# A nanobody against a RelE/ParE family toxin

Our target is a type II toxin-antitoxin system RelE/ParE family toxin from Desulfovibrionaceae.

Target sequence: MKILYWVGDAKENLREFRGTVQDEAGTTLRKIQYGQTPVSACPLNNLAKGVTGVYELKIDHDKETYRVVYVAKLAKGVYVLHAFLKKSKSGIGIPPKDKDIILRRYKMARQHDGA

Starting nanobody sequence: QVQLVESGGGVVQAGGSLRLSCAASGSNISINRGAWYRQAPGNVRRLVAAIYVRKGKINYEDSVRGRFTISRDNAENTVSLQMNSLKPEDTAIYYCNVDALDKITGIIAESWGQGTQVTVSS

Computed backbone of the complex, before any changes:
Amino acid sequence: MKILYWVGDAKENLREFRGTVQDEAGTTLRKIQYGQTPVSACPLNNLAKGVTGVYELKIDHDKETYRVVYVAKLAKGVYVLHAFLKKSKSGIGIPPKDKDIILRRYKMARQHDGA
Amino acid sequence: QVQLVESGGGVVQAGGSLRLSCAASGSNISINRGAWYRQAPGNVRRLVAAIYVRKGKINYEDSVRGRFTISRDNAENTVSLQMNSLKPEDTAIYYCNVDALDKITGIIAESWGQGTQVTVSS
Repeated sequence: MKILYWVGDAKENLREFRGTVQDEAGTTLRKIQYGQTPVSACPLNNLAKGVTGVYELKIDHDKETYRVVYVAKLAKGVYVLHAFLKKSKSGIGIPPKDKDIILRRYKMARQHDGA
Repeated sequence: QVQLVESGGGVVQAGGSLRLSCAASGSNISINRGAWYRQAPGNVRRLVAAIYVRKGKINYEDSVRGRFTISRDNAENTVSLQMNSLKPEDTAIYYCNVDALDKITGIIAESWGQGTQVTVSS
């Protein structure tokens, strides 16, 4: 079972979600620690040059979609990079500010892992 | 990797008390969040109590509020759960869960204890 690492304020952000969303996220992250790729996980392709293996979990609750972004193929463990709420009426894709956070924290995770 | 050592579980009569302790060991770590979860047979693991060190916030599951007290000892990197007025429905395996901040890297490692059985007999 891989170790679960949290970069920046990713865990604090997730803890502000509804309790049922937190529970589903925790259960799903535990499956990822065992090496699974849950059906709710979608790859985030083309974030930036050289950025691979980044996935997002989509957790729906009522009219809200919560996103948990992680990378799991690093040697030391699973790194949760970001957690945020995206309203159903938002545009397609990841908002620019959240993308910048993900990219910055991806670099931090790679440095921590030694990759 | 942070190692957690849990202690204090056991068998107690209804109305009694137990104190669970969870000591985190590792170089250059500090506890950012300490929590206790419990799991009864056939059920999912659920939060009992959490203490958030930076915010100074404490959360309790409704069924334990007023009976259980979570605390931490910063000097010993220990999270404790004082359980008073125990009821048979408190019977479960209790798991310590710790967010350990690595002071060198600034990244949090989440660790789980192995679990300790608490059995409350009527």

Numbering runs sequentially along each chain, rather than by an antibody scheme. Every structure and binding outcome we will see is computed, not measured.

The site includes a target strand running from Leu4 to Val7, a charged helix carrying Lys11, Glu12, Arg15 and Glu16, and another helix bearing Met108 and His112. The nanobody's CDR3 lies along the strand, while CDR1 and CDR2 face the charged helix. In each round we make substitutions in the baseline, the best design so far, and compare the variant with it.

## Around Lys11 and Arg15

We begin in CDR3. Due to Asp99Gln and Glu110Trp, the predicted interaction is severely undermined. In the starting design both acids form salt bridges with the target's Lys11, and Glu110 also hydrogen-bonds to Leu4 and Trp6. The variant cannot be placed on the target with confidence, so we have no new contacts to read. Losing both charges may be too much, or the tryptophan may not fit. We keep the starting design.

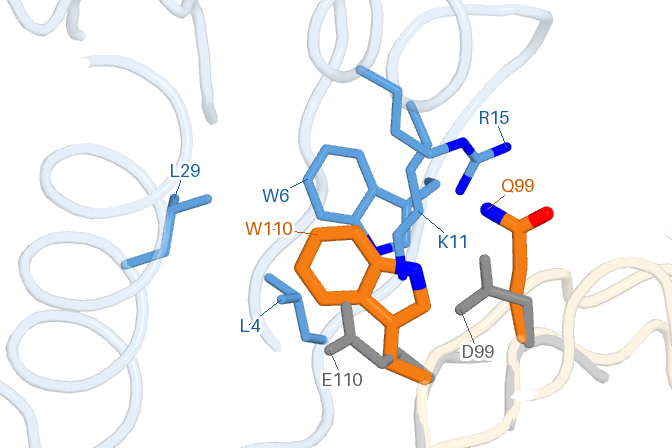
Asp99Gln and Glu110Trp overlaid on the starting pose near Leu4, Trp6 and Lys11, with old side chains gray, new ones orange and target residues blue. Dashes in these pictures mark polar contacts in a single prediction; the discussion ignores those that don't recur across predictions.

It is through Arg33His in CDR1 and Gly106Asn in CDR3 that we next modify the binder, and its predicted affinity rises. Arg33 holds a positive charge close to the target's Lys11 and Arg15. Histidine, mostly neutral, still rests against Arg15 and adds a hydrogen bond to it. Asn106 only grazes the target's Gly8. Relief of repulsion is plausible, though we cannot separate the substitutions. Both enter the baseline.

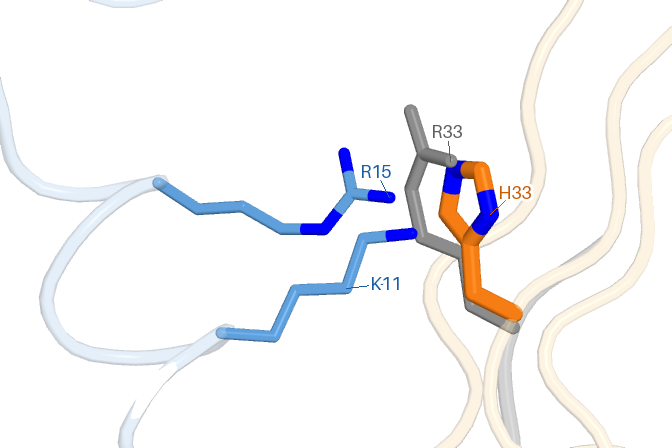
Arg33His beside the target's Lys11 and Arg15.

## Along the target strand

For the Ile107Val and Ile108Arg variant, predicted affinity declines sharply. Val107 retains contact with the target's Tyr5 and His112 and adds Val7 and Tyr79. Arg108 keeps the backbone hydrogen bond to Trp6 and gains a salt bridge with Glu12, but no longer packs against Trp6. The binder's Glu110 also loses its side-chain bonds. Perhaps the new contacts cannot replace a hydrophobic group beside the tryptophan. The baseline stands.

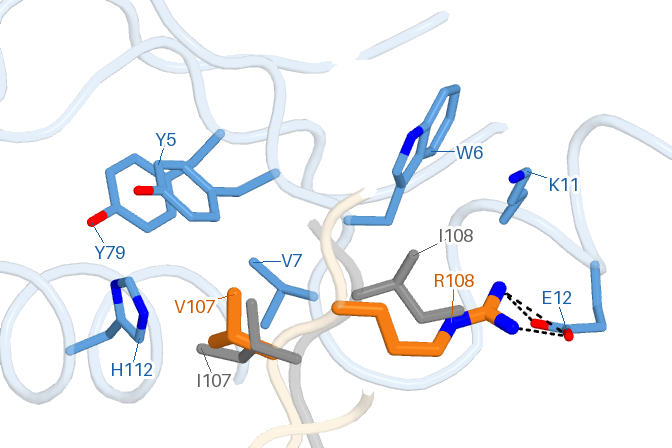
Ile107Val and Ile108Arg with the target's Tyr5, Trp6, Glu12 and His112.

Due to Glu110Asp, the side chain is a carbon shorter, and the modelled interaction is essentially undisturbed. Aspartate gives up the hydrogen bond to the target's Trp6 and the salt bridge with Lys11, while preserving the backbone bond and packing at Leu4. Those lost bonds therefore look dispensable here, and are unlikely to explain the previous round alone. With nothing gained, Glu110 stays.

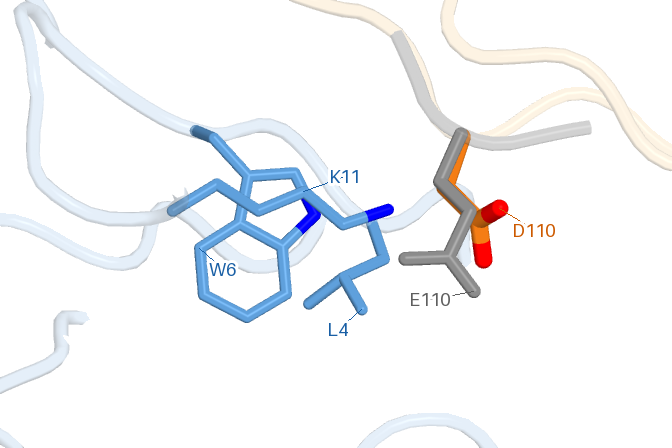
Glu110Asp near the target's Leu4, Trp6 and Lys11.

## The faces on either side of the strand

With Tyr52Glu in CDR2 and Asp102Leu in CDR3, predicted affinity rises. Tyr52 lies against the target's Arg15 and hydrogen-bonds to it, whereas the glutamate makes only glancing contact, albeit with a complementary charge. Asp102 has no consistent partner, but leucine settles against the target's Tyr5 and His112. A nonpolar chain suits those rings, although either substitution could be responsible. We carry both forward.

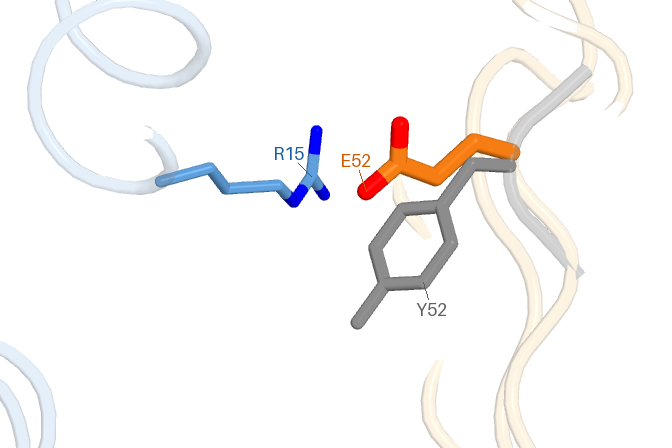
Tyr52Glu beside the target's Arg15.

For the Leu102Tyr and Ile107Leu variant, computed affinity declines steeply. In the baseline, each of these binder residues touches both Tyr5 and His112 on the target. Now Tyr102 reaches only Tyr5, and Leu107 only His112. This suggests that shape matters here as well as hydrophobicity. Neither substitution is kept.

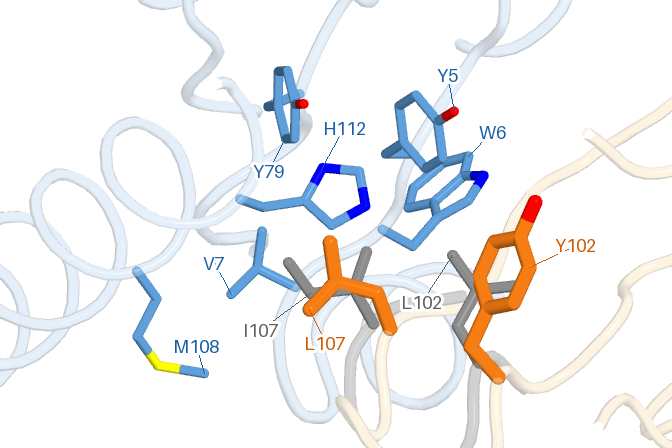
Leu102Tyr and Ile107Leu around the target's Tyr5 and His112.

Due to His33Tyr and Ala109Tyr, the predicted interaction is greatly weakened. Tyr33 stays against the target's Arg15 but lacks the histidine's hydrogen bond. Tyr109 extends the alanine's contact with Tyr5 to include Ile3, while the binder's Leu102 loses both Tyr5 and His112. The larger rings may displace neighbouring packing, though we cannot say which does the harm. The baseline is unchanged.

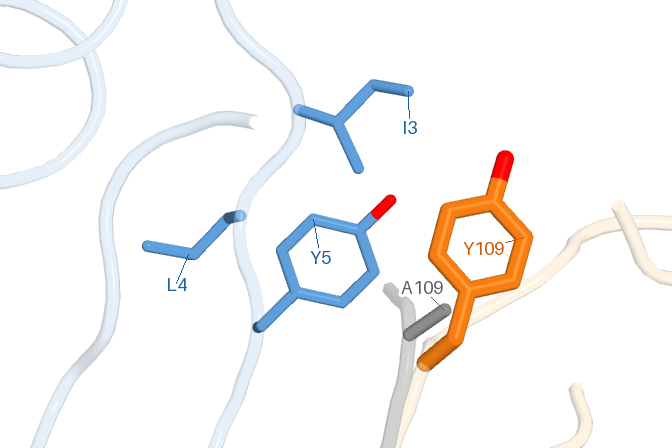
Ala109Tyr beside the target's Ile3, Leu4 and Tyr5.

## Near His112

We modify the binder through Glu52Met and Thr105Asp, and its expected affinity falls a long way. Methionine packs against the target's Arg15 more fully than glutamate does, but brings no opposite charge. In CDR3, Thr105 rests on the target's His112, whereas aspartate merely brushes His112 and Met108. The binder's Leu102 also leaves Tyr5. Removing an acid beside arginine and putting one at a packing contact could each be costly. We set the pair aside.

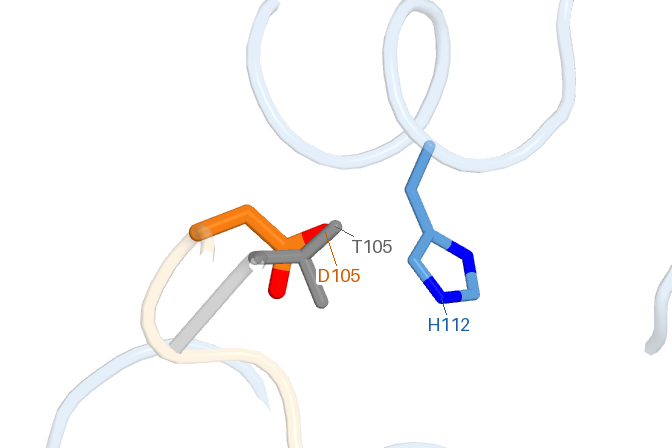
Thr105Asp next to the target's His112.

For the Thr105Leu variant, predicted affinity declines. Leucine contacts the target's His112 just as threonine does. Elsewhere, the binder's Asn106 gains a backbone bond to Gly8 and Ile107 reaches Val7, while Leu102 loses Tyr5. These trades do not clearly explain the result, but extra hydrophobic bulk appears unhelpful here. Thr105 remains.

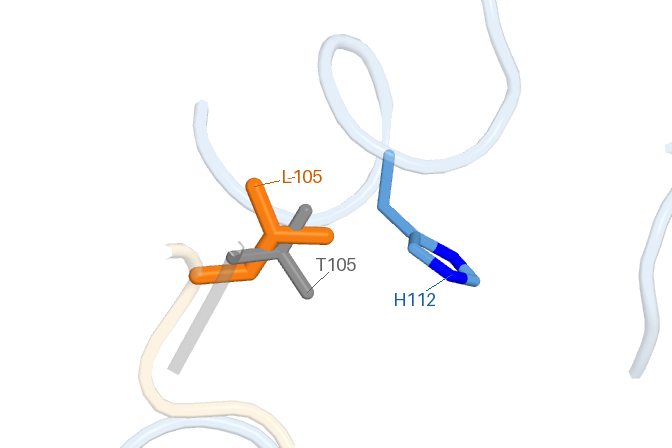
Thr105Leu next to the target's His112.

## Across the charged helix

Due to Ala50Ile in CDR2 and Asp99Gly in CDR3, the modelled interaction is reinforced. Isoleucine reaches the target's Arg15, where alanine makes no lasting contact. Glycine surrenders the salt bridges that Asp99 makes in this baseline with Lys11 and Arg15.

The binder's other residues adjust: His33 moves from Arg15 to Lys11, Glu52 packs against Arg15, Asn32 hydrogen-bonds to Glu12, and Leu102 loses Tyr5. The new arrangement seems to outweigh the lost salt bridges, though neither substitution is tested alone. Both join the baseline.

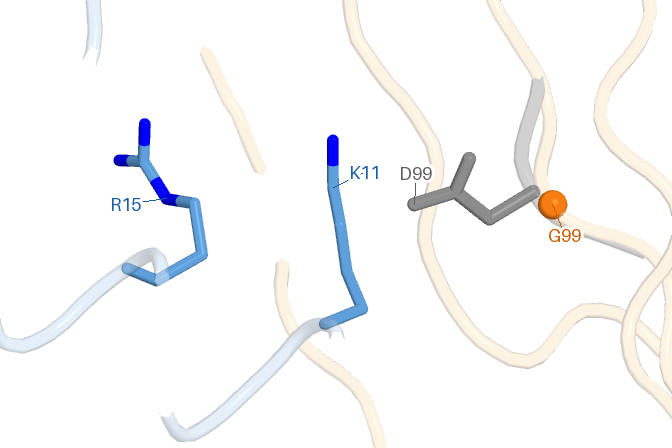
Asp99Gly near the target's Lys11 and Arg15.

It is through Arg54Tyr alone that we now alter CDR2, and predicted affinity falls sharply. Arg54 forms a salt bridge with the target's Glu12 and a hydrogen bond to the backbone of Gly8. Tyrosine lies against Glu12 but makes neither bond, and the binder's Lys55 loses its packing on Glu12 too. We can infer that this spot favors a long, positively charged hydrogen-bond donor. Arg54 stays.

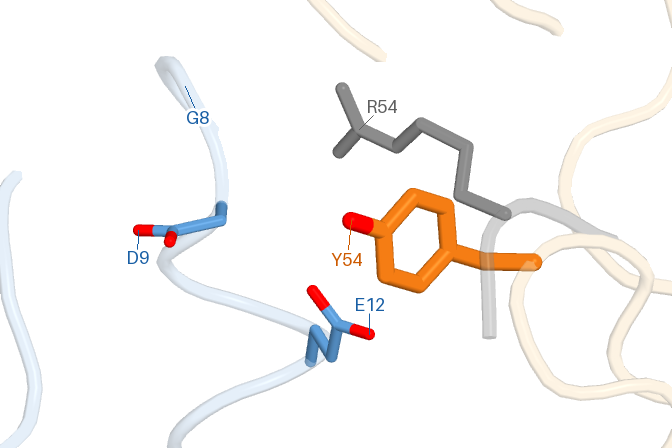
Arg54Tyr with the target's Gly8, Asp9 and Glu12.

For the Asn32Tyr and Ile50Leu variant, computed affinity declines greatly. Tyr32 preserves CDR1's hydrogen bond to the target's Glu12 and adds packing, while Leu50 scarcely reaches Arg15. Other binder contacts disappear: His33 with Lys11, Arg54 with Gly8, and Lys55's packing on Glu12. The ring or the altered branching may unsettle the fit along the helix. We retain the baseline.

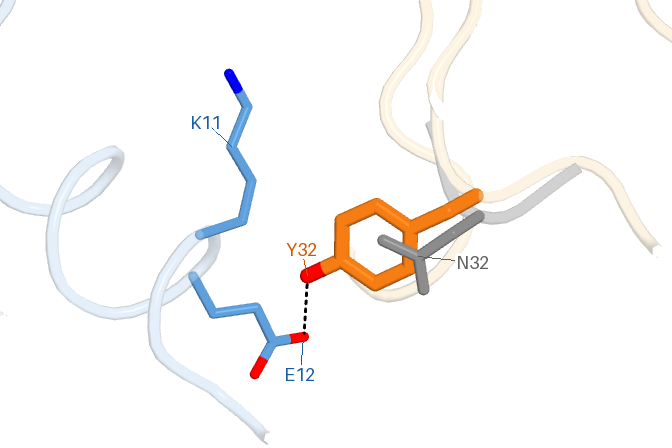
Asn32Tyr near the target's Lys11 and Glu12.

Due to Lys55Arg in CDR2, the predicted interaction is reinforced. Like lysine, arginine packs on the target's Glu12 and forms a salt bridge with Glu16. It also lies against Arg15, despite their like charges. The binder's Arg54 gains packing on Glu12, while Lys57 loses its salt bridge with Glu16. The broad, flat guanidinium group probably covers this surface better. Arg55 enters the baseline.

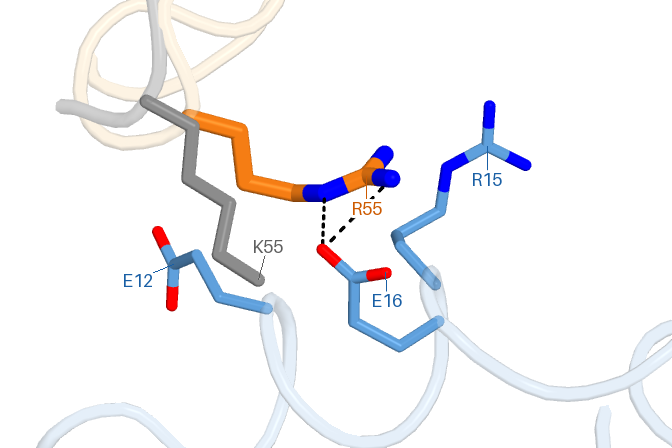
Lys55Arg with the target's Glu12, Arg15 and Glu16.

With Glu52Thr, the binder's expected affinity falls. By now Glu52 both packs against the target's Arg15 and forms a salt bridge with it, and the short, neutral threonine hardly makes contact. The binder's Arg55 leaves Arg15 for new bonds to Asp9, Glu12 and Asn13, which apparently do not compensate. Glutamate's charge and reach both seem useful, and we keep it.

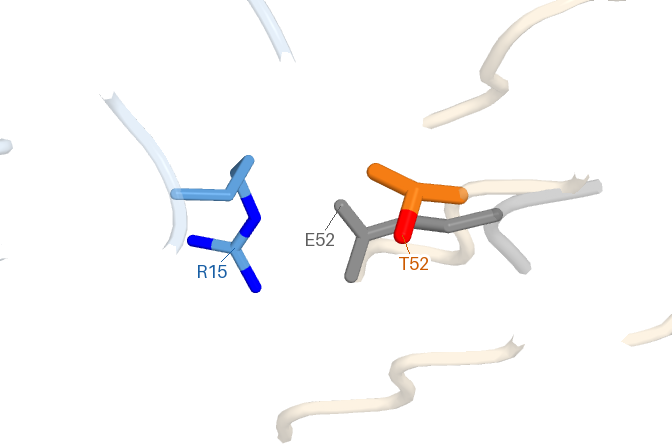
Glu52Thr beside the target's Arg15.

## Between the strand and the helices

For the Asn106Phe and Ala109Pro variant, predicted affinity declines steeply. Asn106 now only skims the target's Met108, whereas phenylalanine packs on Met108 and Gly8 and makes a backbone bond to Gly8. Proline keeps the alanine's contact with Tyr5. In CDR2, however, Arg54 loses packing on Glu12 and Arg55 leaves Arg15. The local contacts do not explain so large a drop, though proline might strain the backbone where it pairs with the target strand. We adopt neither substitution.

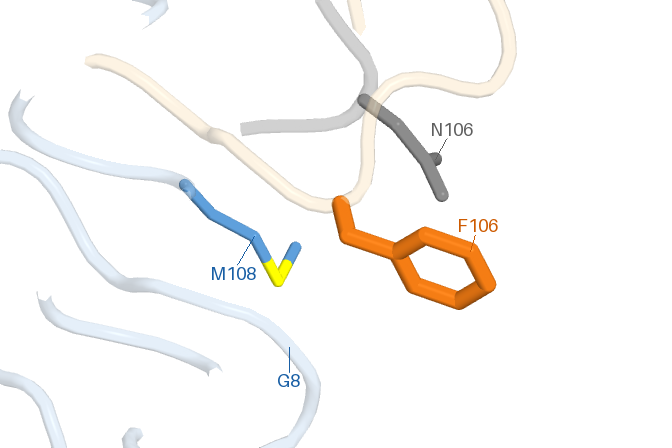
Asn106Phe near the target's Gly8 and Met108.

Due to His33Tyr and Glu52Asp, the modelled interaction is badly undermined. Tyr33 contacts the target's Lys11, as histidine does. Asp52 keeps the negative charge but loses the packing and salt bridge with Arg15, and sits near the like-charged Glu12 instead. The binder's Arg55 again leaves Arg15. Charge without reach appears insufficient at position 52, but Tyr33, present in an earlier weaker variant too, may share the blame. The baseline holds.

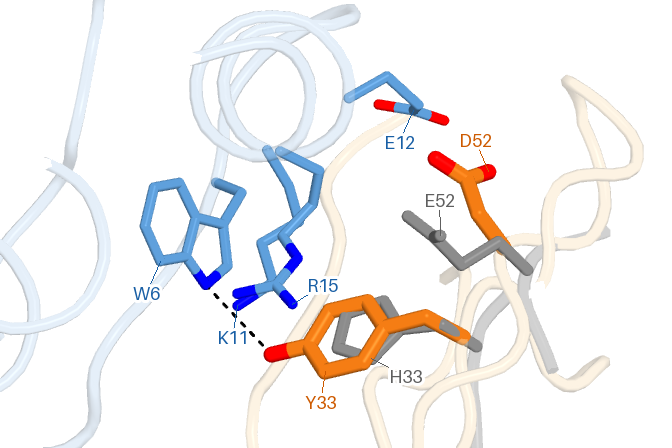
His33Tyr and Glu52Asp with the target's Lys11, Glu12 and Arg15.

We modify the binder through Ile108Asn, and its predicted affinity falls sharply. The backbone hydrogen bond to the target's Trp6 survives, but the packing against it is gone, just as with arginine at this position. In CDR2, Arg54 loses packing on Glu12 and Arg55 leaves Arg15. This lone substitution strengthens the inference that Trp6 needs a hydrophobic partner. Ile108 stays.

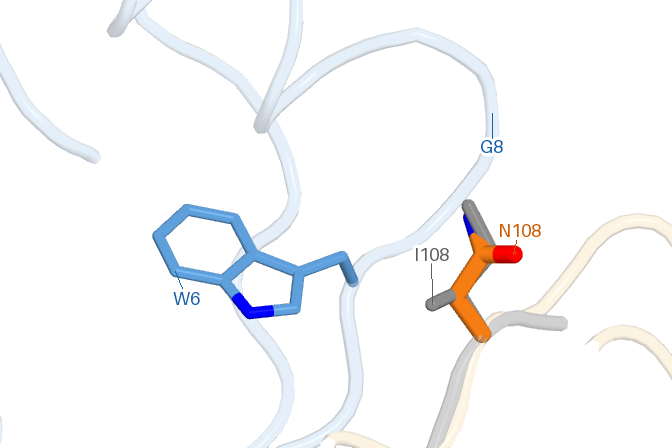
Ile108Asn near the target's Trp6 and Gly8.

## What this target wants from a binder

The best design overall carries Arg33His, Ala50Ile, Tyr52Glu, Lys55Arg, Asp99Gly, Asp102Leu and Gly106Asn. It is predicted to bind far better than the starting nanobody, with a confidently modelled interface.

Final nanobody sequence: QVQLVESGGGVVQAGGSLRLSCAASGSNISINHGAWYRQAPGNVRRLVAIIEVRRGKINYEDSVRGRFTISRDNAENTVSLQMNSLKPEDTAIYYCNVGALLKITNIIAESWGQGTQVTVSS

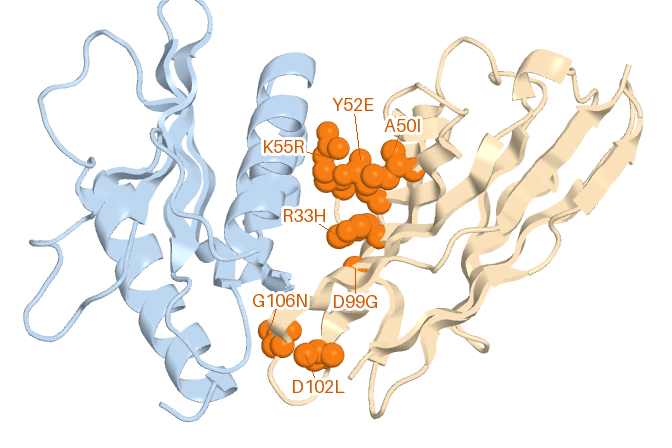
The whole final complex, with the target pale blue, the binder pale orange and side chains that differ from the start as orange spheres.

Along the target strand, the predictions favor backbone pairing, from binder position 108 to Trp6 and from 110 to Leu4, with a hydrophobic isoleucine at 108. Either glutamate or aspartate serves at 110. Around the target's Tyr5 and His112, they favor modestly sized side chains: the binder's Leu102, Thr105, Ile107 and Ala109.

On the charged helix, they favor long side chains that combine complementary charge with packing. The binder's Glu52 meets Arg15, Arg54 meets Glu12 and the Gly8 backbone, and Arg55 stretches across Glu12 and Arg15 to Glu16. Beside them, the binder's Asn32 hydrogen-bonds to Glu12 and His33 rests on Lys11.

The predictions argue against a polar residue at binder position 108, a shorter one at 52, tyrosine at 54 and leucine at 105. Every variant that introduces an aromatic ring larger than histidine's also fares much worse, although most carry a second substitution. Extra contacts alone are a poor guide: what the predictions favor is a fit that keeps the strand pairing, the hydrophobic packing and the charged helix engaged together.